Substitutions in a nanobody against an SMI1/KNR4 family protein

The starting design is a 113-residue nanobody with no well-defined position on its target, an SMI1/KNR4 family protein from Pseudomonadota. All structures here are modelled, and all binding outcomes are predicted from them rather than measured.

Target sequence: MTIQGLVNVLTPPGSPFESGHGKRWPKFEGEIAFPADYIEFINVYGSGRIADFVVIFNPFSNDEGTNFFEQFKQVLEDFRFLEASGGCYNYVVYPEAEGLIPVGVTDNGDYLFWVFDADINSDEWLTAMVSARSPEAEYFNCGLGRLLESVLSGEVKAKSLPDCFPGLIDFEPL

Starting nanobody: QVQLQESGGGLVQPGGSLRLSCAASGTIISTTLMGWYRQAPGKERELVASILSSGITRYAESVEGRFTISRDNVKNTLYLQMNSLKPEDTAMYYCRDKRKDSWGQGTQVTVSS

Modelled complex:
């Protein structure tokens, strides 16, 4: 299990809501497999709230606010609109090289992203976070499962997360 | 126009070292994604190493621990330090600005026993 470190820190629910387990996984943009750690995360945890603060988008969710494809479309459209309106950002979005792909959100409107690279397998994509009020991205040298494990255990302090994060380390199914 | 000029290639014995340079103009390498690629005869071009604008580096598994990508933002120059060279590292090496999708002309590295 590529997310065993996360499982050790964040207890999976007994009855995952909208689990991907046993389902036929779609390809991202028709041709790209989702990262293996993300697939495992959605299969094991389903849709829910991490530490009552973070939601990871789920391709199998029936809620637009948590559905991966709905949020992918909305977040990229919002960014492109802001950029076209004169916004000054030090990052770009998919499909540009190392463009950001939204994969999660906090209650404060901060986003978690994959860093897209067409020349590598999606299992090797890195991650980033962008605070709602910041034009700058914070990049992490790890995948999503390792990022979640690291911020929950306190090994990594992300700028976009409040100093009190995490309070209670739990997963509450939506 | 982005222009990328590689240098530093050559013939070296196994176990030797080389340092490749890529002088860039028409782009500011600290604001974009830069990469080194290589292509051996009869093979597809492959990513060797990359460096994000943030300074985070990535390496192909075959070169990790032996190669180091770096940049000098004042000289606007990208580097690849290649240590413990093997015959399998023999290839044409290319510098690339991945955001602008611009390539250098390449520099040949030959590792021969």
């Amino acid at each position: 299990m590529t997310i065993q470190g996360l499982v050790n820190v964040l207890t999976p629910p007994g009855s995952p809501f909208e689990s991907g387990h046993g389902k036929r996984w779609p390809k991202f943009e028709g041709e790209i497999a989702f990262p293996a750690d993300y697939i495992e995360f959605i299969n094991v945890y389903g849709s829910g709230r991490i530490a009552d603060f973070v939601v990871i988008f789920n391709p199998f969710s029936n809620d637009e606010g948590t559905n991966f494809f709905e949020q992918f479309k909305q977040v990229l459209e919002d960014f492109r609109f802001l950029e076209a309106s004169g916004g000054c950002y030090n990052y770009v979005v998919y499909p540009e090289a190392e463009g950001l792909i939204p994969v999660g959100v906090t209650d404060n409107g901060d986003y978690l992203f994959w860093v897209f690279d067409a020349d590598i397998n999606s299992d090797e994509w890195l991650t980033a976070m962008v605070s709602a009020r910041s034009p700058e991205a914070e990049y992490f040298n790890c995948g999503l499962g390792r990022l979640l494990e690291s911020v929950l255990s306190g090994e990594v302090k992300a700028k976009s997360l409040p100093d009190c994060f995490p309070g209670l380390i739990d997963f509450e199914p939506l | 126009q982005v222009q990328l000029q590689e240098s530093g290639g050559g013939l070296v014995q196994p176990g030797g070292s080389l340092r490749l340079s890529c002088a860039a103009s028409g782009t500011i390498i600290s604001t974009t994604l830069m990469g080194w690629y290589r292509q051996a005869p009869g093979k597809e071009r492959e990513l060797v190493a990359s460096i994000l604008s943030s300074g985070i580096t990535r390496y192909a598994e075959s070169v990790e621990g032996r190669f180091t990508i770096s940049r000098d933002n004042v000289k606007n120059t990208l580097y690849l330090q290649m240590n413990s060279l093997k015959p399998e590292d023999t290839a044409m090496y290319y510098c690339r600005d991945k955001r602008k999708d611009s390539w250098g002309q390449g520099t040949q590295v030959t590792v021969s026993s």

Numbering is sequential along each chain and follows no antibody scheme. Target residues are identified as such, and all others belong to the nanobody. Each round modifies the parent sequence, meaning the best design so far.

How would you characterise the effect of R96T+R99Q? Predicted binding is impaired, so the starting design remains the parent sequence. The substitutions remove two positive charges from CDR3, but neither design can be placed reliably, so no contact explains the decline.

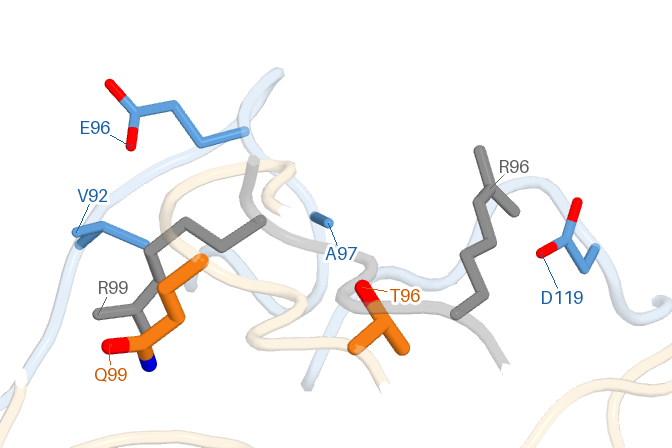
R96T+R99Q is shown with old side chains in gray, new ones in orange, and target V92, E96, A97 and D119 in blue. Throughout, dashed lines are the polar contacts of just the one model drawn; the description keeps to bonds found in a majority of the models.

Would swapping the parent sequence for the L33F+S54A variant improve binding? Yes, a large improvement is predicted, and both substitutions are carried forward. The nanobody now takes a definite position, with F33 in CDR1 against target A97, E98 and D117, and A54 in CDR2 against target Y139. A broad ring and a small nonpolar side chain plausibly suit these surfaces, though their contributions cannot be separated.

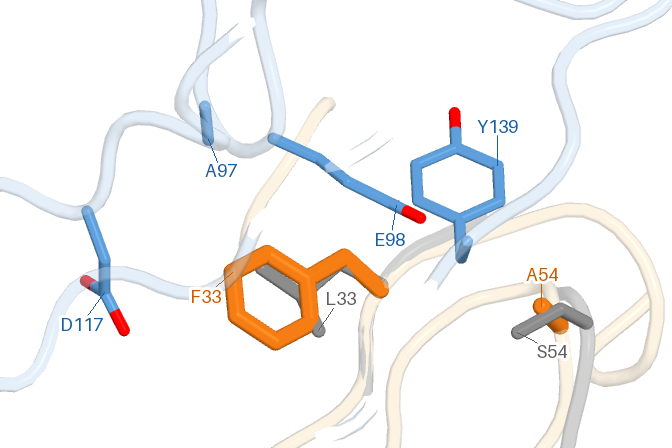
L33F+S54A is shown with target A97, E98, D117 and Y139.

Is A54K+K98R a help, a hindrance, or neither? It is a major hindrance in the prediction. In the parent sequence, A54 touches target Y139, while K98 in CDR3 forms salt bridges with target D117 and D119. With larger side chains at both positions, the nanobody loses its defined placement, and either substitution could be responsible.

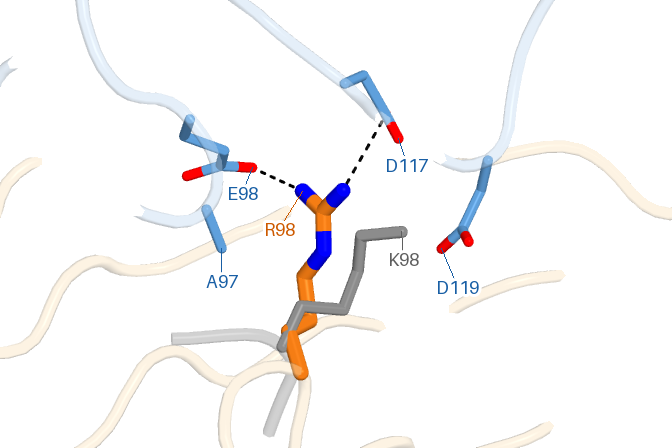
K98R is shown with target A97, E98, D117 and D119.

Does F33L+L52F+S53G+A54F leave the target bound more firmly? No, much less firmly, as modelled. It removes the F33 ring and rebuilds the CDR2 stretch where L52 rests on target E98, S53 hydrogen bonds to that same residue, and A54 meets target Y139. No reliable arrangement remains, and the loss cannot be assigned to one substitution.

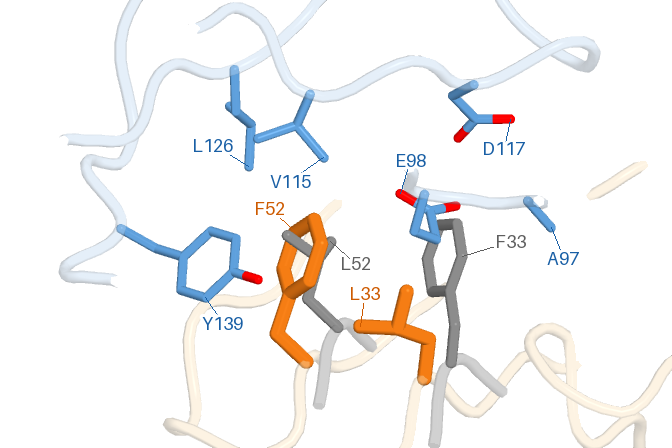
F33L+L52F is shown with target A97, E98, V115, D117, L126 and Y139.

What verdict would you give A54F alone? It is unfavourable, as predicted binding goes down. Phenylalanine lies against target Y139 just as alanine does, so its extra bulk gains no new partner. A compact side chain may fit here more comfortably.

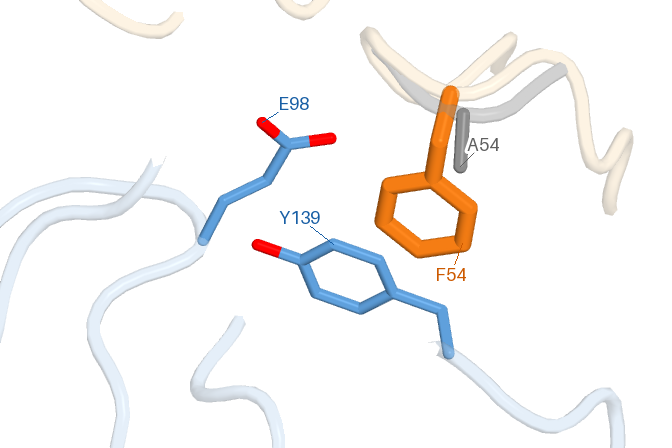
A54F is shown with target E98 and Y139.

Would R58H+R99W count as affinity maturation? No, it sharply erodes predicted affinity. R58 in CDR2 lies against target E124 and L126, forming both a salt bridge and a hydrogen bond to the backbone of the glutamate. R99 in CDR3 pairs with target E98. The variant has no settled position, plausibly because mostly neutral histidine and uncharged tryptophan cannot maintain those charge pairs.

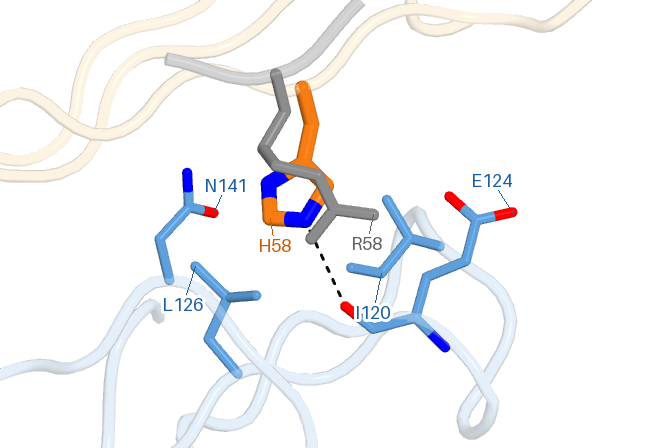
R58H is shown with target I120, E124, L126 and N141.

What does R58V do to binding? It impairs predicted binding. Short, nonpolar valine gives up all of arginine's interactions with target E124 and only grazes target L126. The position seems to need a longer reach.

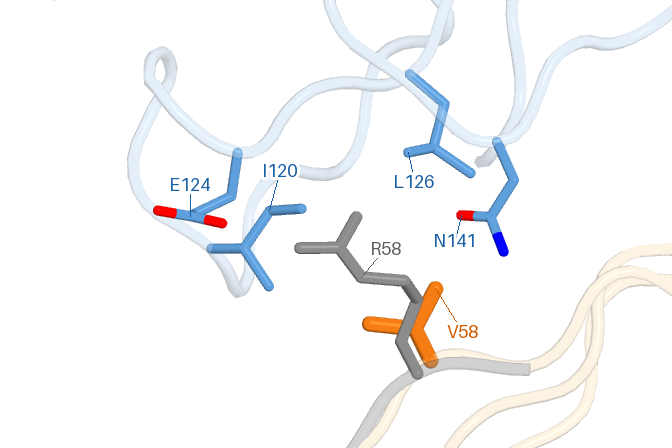
R58V is shown with target I120, E124, L126 and N141.

Would the A54K+R58F variant improve on the parent sequence? No, it is a large predicted setback, with no dependable placement. A long, charged side chain replaces the methyl group beside target Y139, and phenylalanine cannot reproduce the salt bridge to target E124. Which matters more is unresolved.

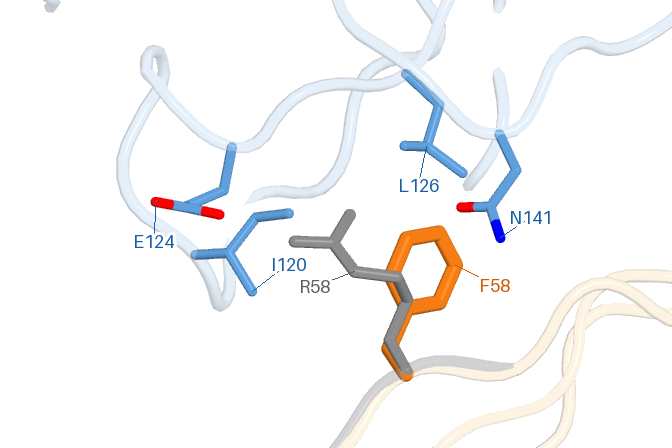
R58F is laid onto the parent sequence's pose, with target I120, E124, L126 and N141.

Does T32I help, hinder, or do neither? It greatly hinders predicted binding. T32 in CDR1 only brushes target E98, and isoleucine makes no consistent contact. That small difference does not explain so large a loss. An effect on loop shape is possible but unproven.

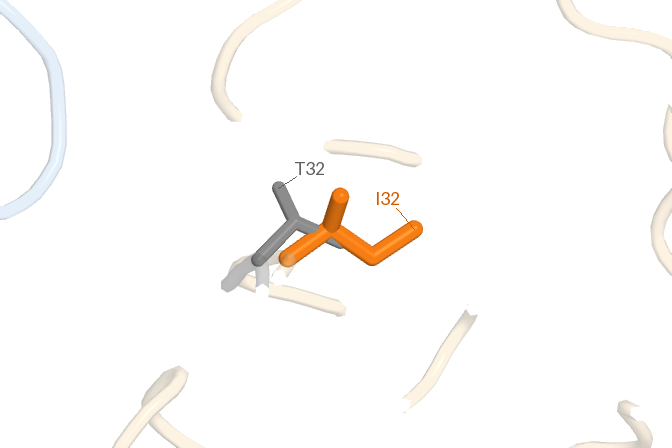
T32I is shown with no target residue near enough to draw.

Is the target held more firmly with L52G+S53Y? No, it is expected to be held far less firmly, and the nanobody's position becomes uncertain. Both original residues engage target E98, L52 by packing and S53 by hydrogen bonding. Glycine removes the packing side chain, while tyrosine may crowd the space that serine occupies.

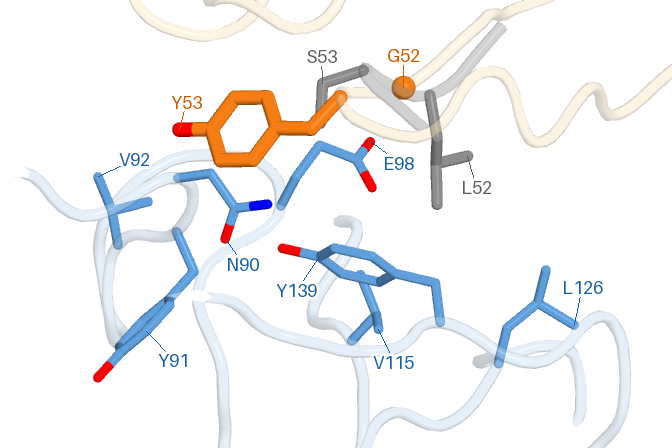
L52G+S53Y is shown with target residues including N90, E98, V115 and Y139.

How would you judge K98R on its own? It is strongly unfavourable for predicted binding. Lysine bridges target D117 and D119, whereas the arginine variant finds no reliable placement despite keeping the charge. Its broader, flat tip may fit these aspartates poorly. This substitution alone could account for the earlier result with A54K+K98R.

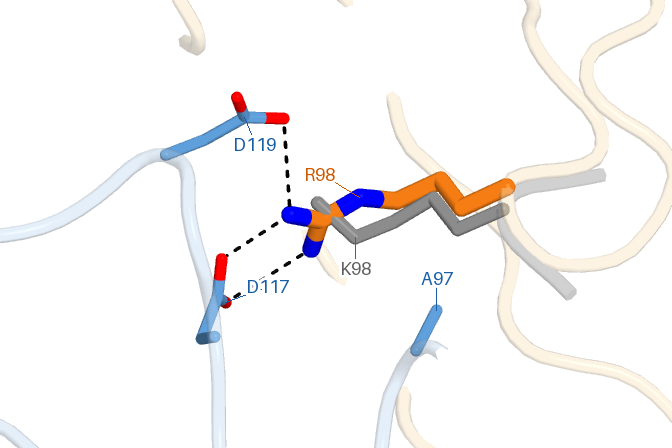
K98R is shown with target A97, D117 and D119.

Does L52N+S53K+I56L+R99I mature affinity? No, computed affinity erodes severely, and the complex is no longer well defined. L52, S53 and R99 all converge on target E98, while I56 in CDR2 nestles against target L126, Y139 and N141. Disturbing packing, hydrogen bonding and a salt bridge together probably costs too much, though no single cause is isolated.

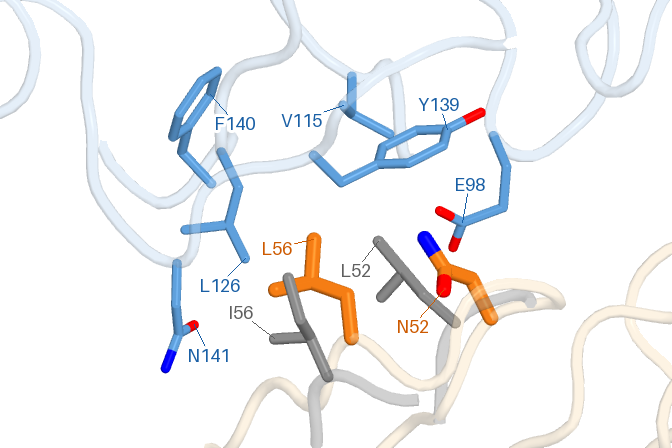
L52N+I56L is shown with target E98, V115, L126, Y139, F140 and N141.

How would you describe the outcome of S53R? Predicted binding is badly impaired. Serine makes backbone and side-chain hydrogen bonds with target E98, and the arginine variant cannot be placed with confidence. Although a positive charge could attract that glutamate, arginine is probably too long for the close approach serine allows.

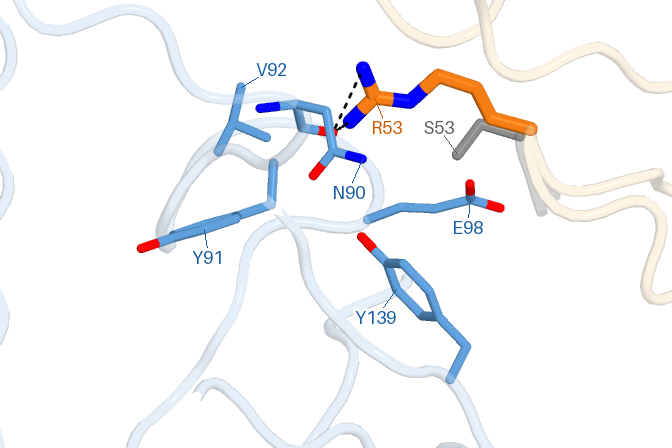
S53R is shown with target N90, Y91, V92, E98 and Y139.

Would adopting L52Y improve the parent sequence? Yes, the predicted improvement is large, and the substitution is carried forward. Leucine touches only target E98, while tyrosine keeps that contact and extends to target V115 and L126. Covering these hydrophobic side chains likely outweighs a loss nearby, where R58 stops packing against target E124 but retains its polar interactions.

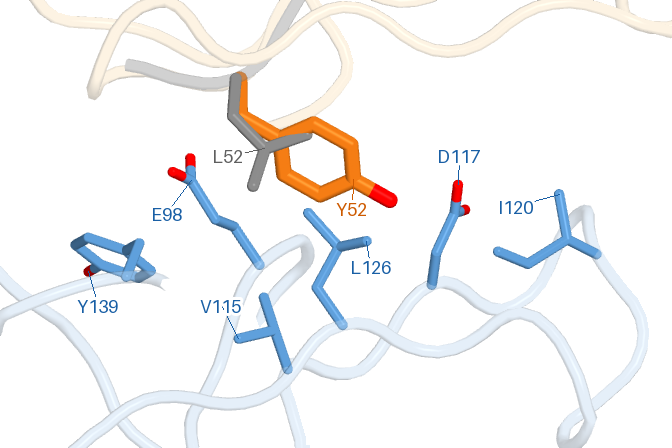
L52Y is shown with target residues including E98, V115 and L126.

Would you call R58Y a help, a hindrance, or neither? Neither, really, as predicted binding is about the same, and the parent sequence keeps R58. Tyrosine gives up the salt bridge and hydrogen bond to target E124 and the contact with target L126, lying instead against target I120 and E124. This packing, which valine did not achieve, appears to compensate.

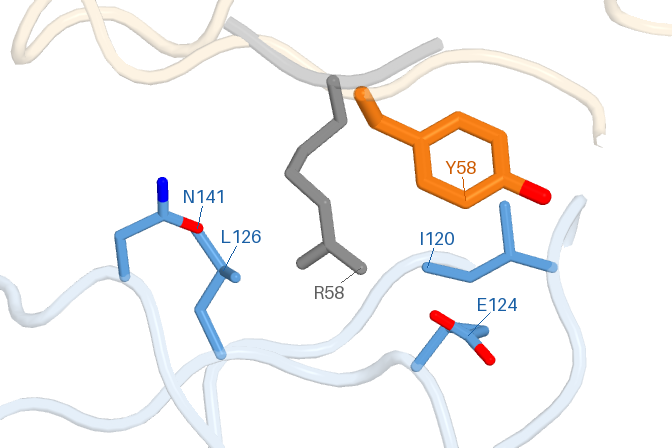
R58Y is shown with target I120, E124, L126 and N141.

Does S53Y give a firmer hold on the target? No, the modelled hold is much weaker. The backbone hydrogen bond to target E98 survives and the ring meets target N90, but serine's side-chain hydrogen bond is lost. Tyrosine presumably carries its hydroxyl too far out to replace it.

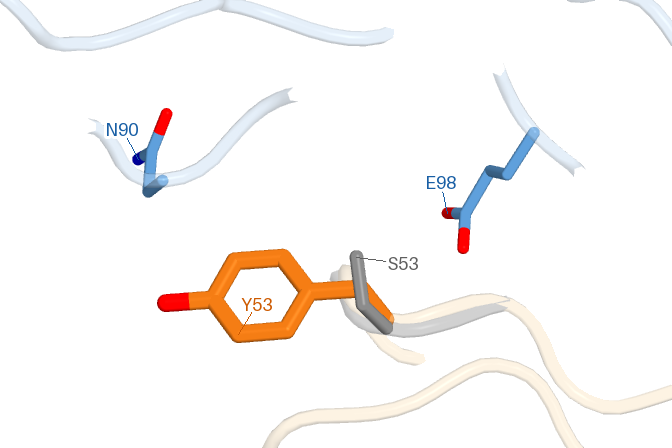
S53Y is shown with target N90 and E98.

What is your verdict on I29V? It is neutral, with predicted binding essentially flat, and the parent sequence stands. Neither side chain at this CDR1 position makes lasting contact with the target, so trimming one carbon probably leaves the interface alone.

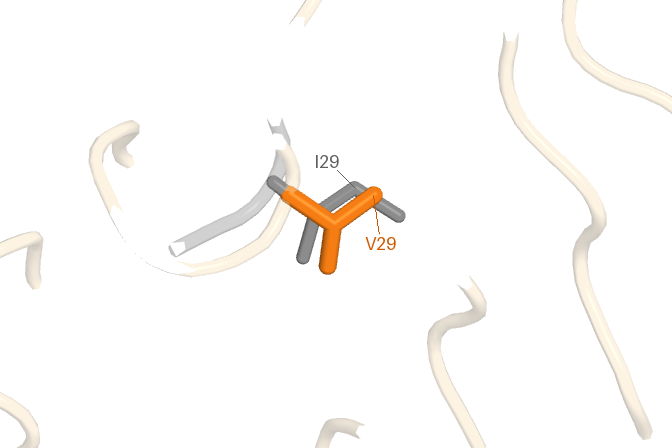
I29V is shown with no target residue near enough to draw.

Would T31E+A54P+T57P+R58Y be considered affinity maturing? Yes, predicted affinity rises, and all four substitutions are kept. Position 31 in CDR1 has no stable target contact before or after. P54 retains alanine's contact with target Y139, P57 loses threonine's faint touch on target N141, and Y58 again exchanges polar interactions for packing against target I120 and E124. I56 also loses contact with target F140. These contacts do not explain the gain. R58Y alone is neutral, and the prolines might stiffen CDR2 in a useful shape, but this round cannot establish that.

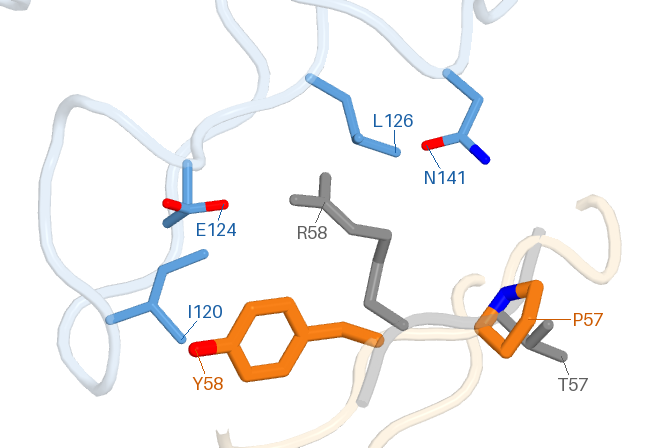
T57P+R58Y is shown with target I120, E124, L126 and N141.

The best design overall carries T31E+L33F+L52Y+S54P+T57P+R58Y relative to the start. It has a confidently modelled interface and far better predicted binding.

Final nanobody: QVQLQESGGGLVQPGGSLRLSCAASGTIISETFMGWYRQAPGKERELVASIYSPGIPYYAESVEGRFTISRDNVKNTLYLQMNSLKPEDTAMYYCRDKRKDSWGQGTQVTVSS

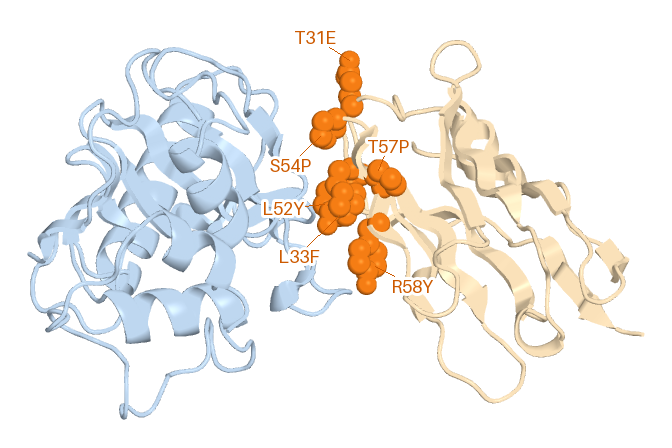
The final complex is shown with the target in pale blue, the nanobody in pale orange, and side chains that differ from the start as orange spheres.

The predictions favour a binder that meets this target's acidic residues with well-placed charges and hydrogen bonds. In CDR3, R96 pairs with target D119, K98 with target D117 and D119, and R99 with target E98 while also touching target V92. Framework Y37 adds a hydrogen bond to target D119, and position 53 favours a small serine that hydrogen bonds to target E98.

Around these polar contacts, the predictions favour aromatic and nonpolar packing: F33 against target A97, E98 and D117, Y52 reaching target V115 and L126, and I56 against target L126, Y139 and N141. Position 54 suits compact alanine or proline beside target Y139, and position 58 accepts arginine or tyrosine, both of which reach target E124. The predictions argue against bulk at 53 or 54, valine at 58, isoleucine at 32, arginine at 98, and combinations that strip positive charge from CDR3.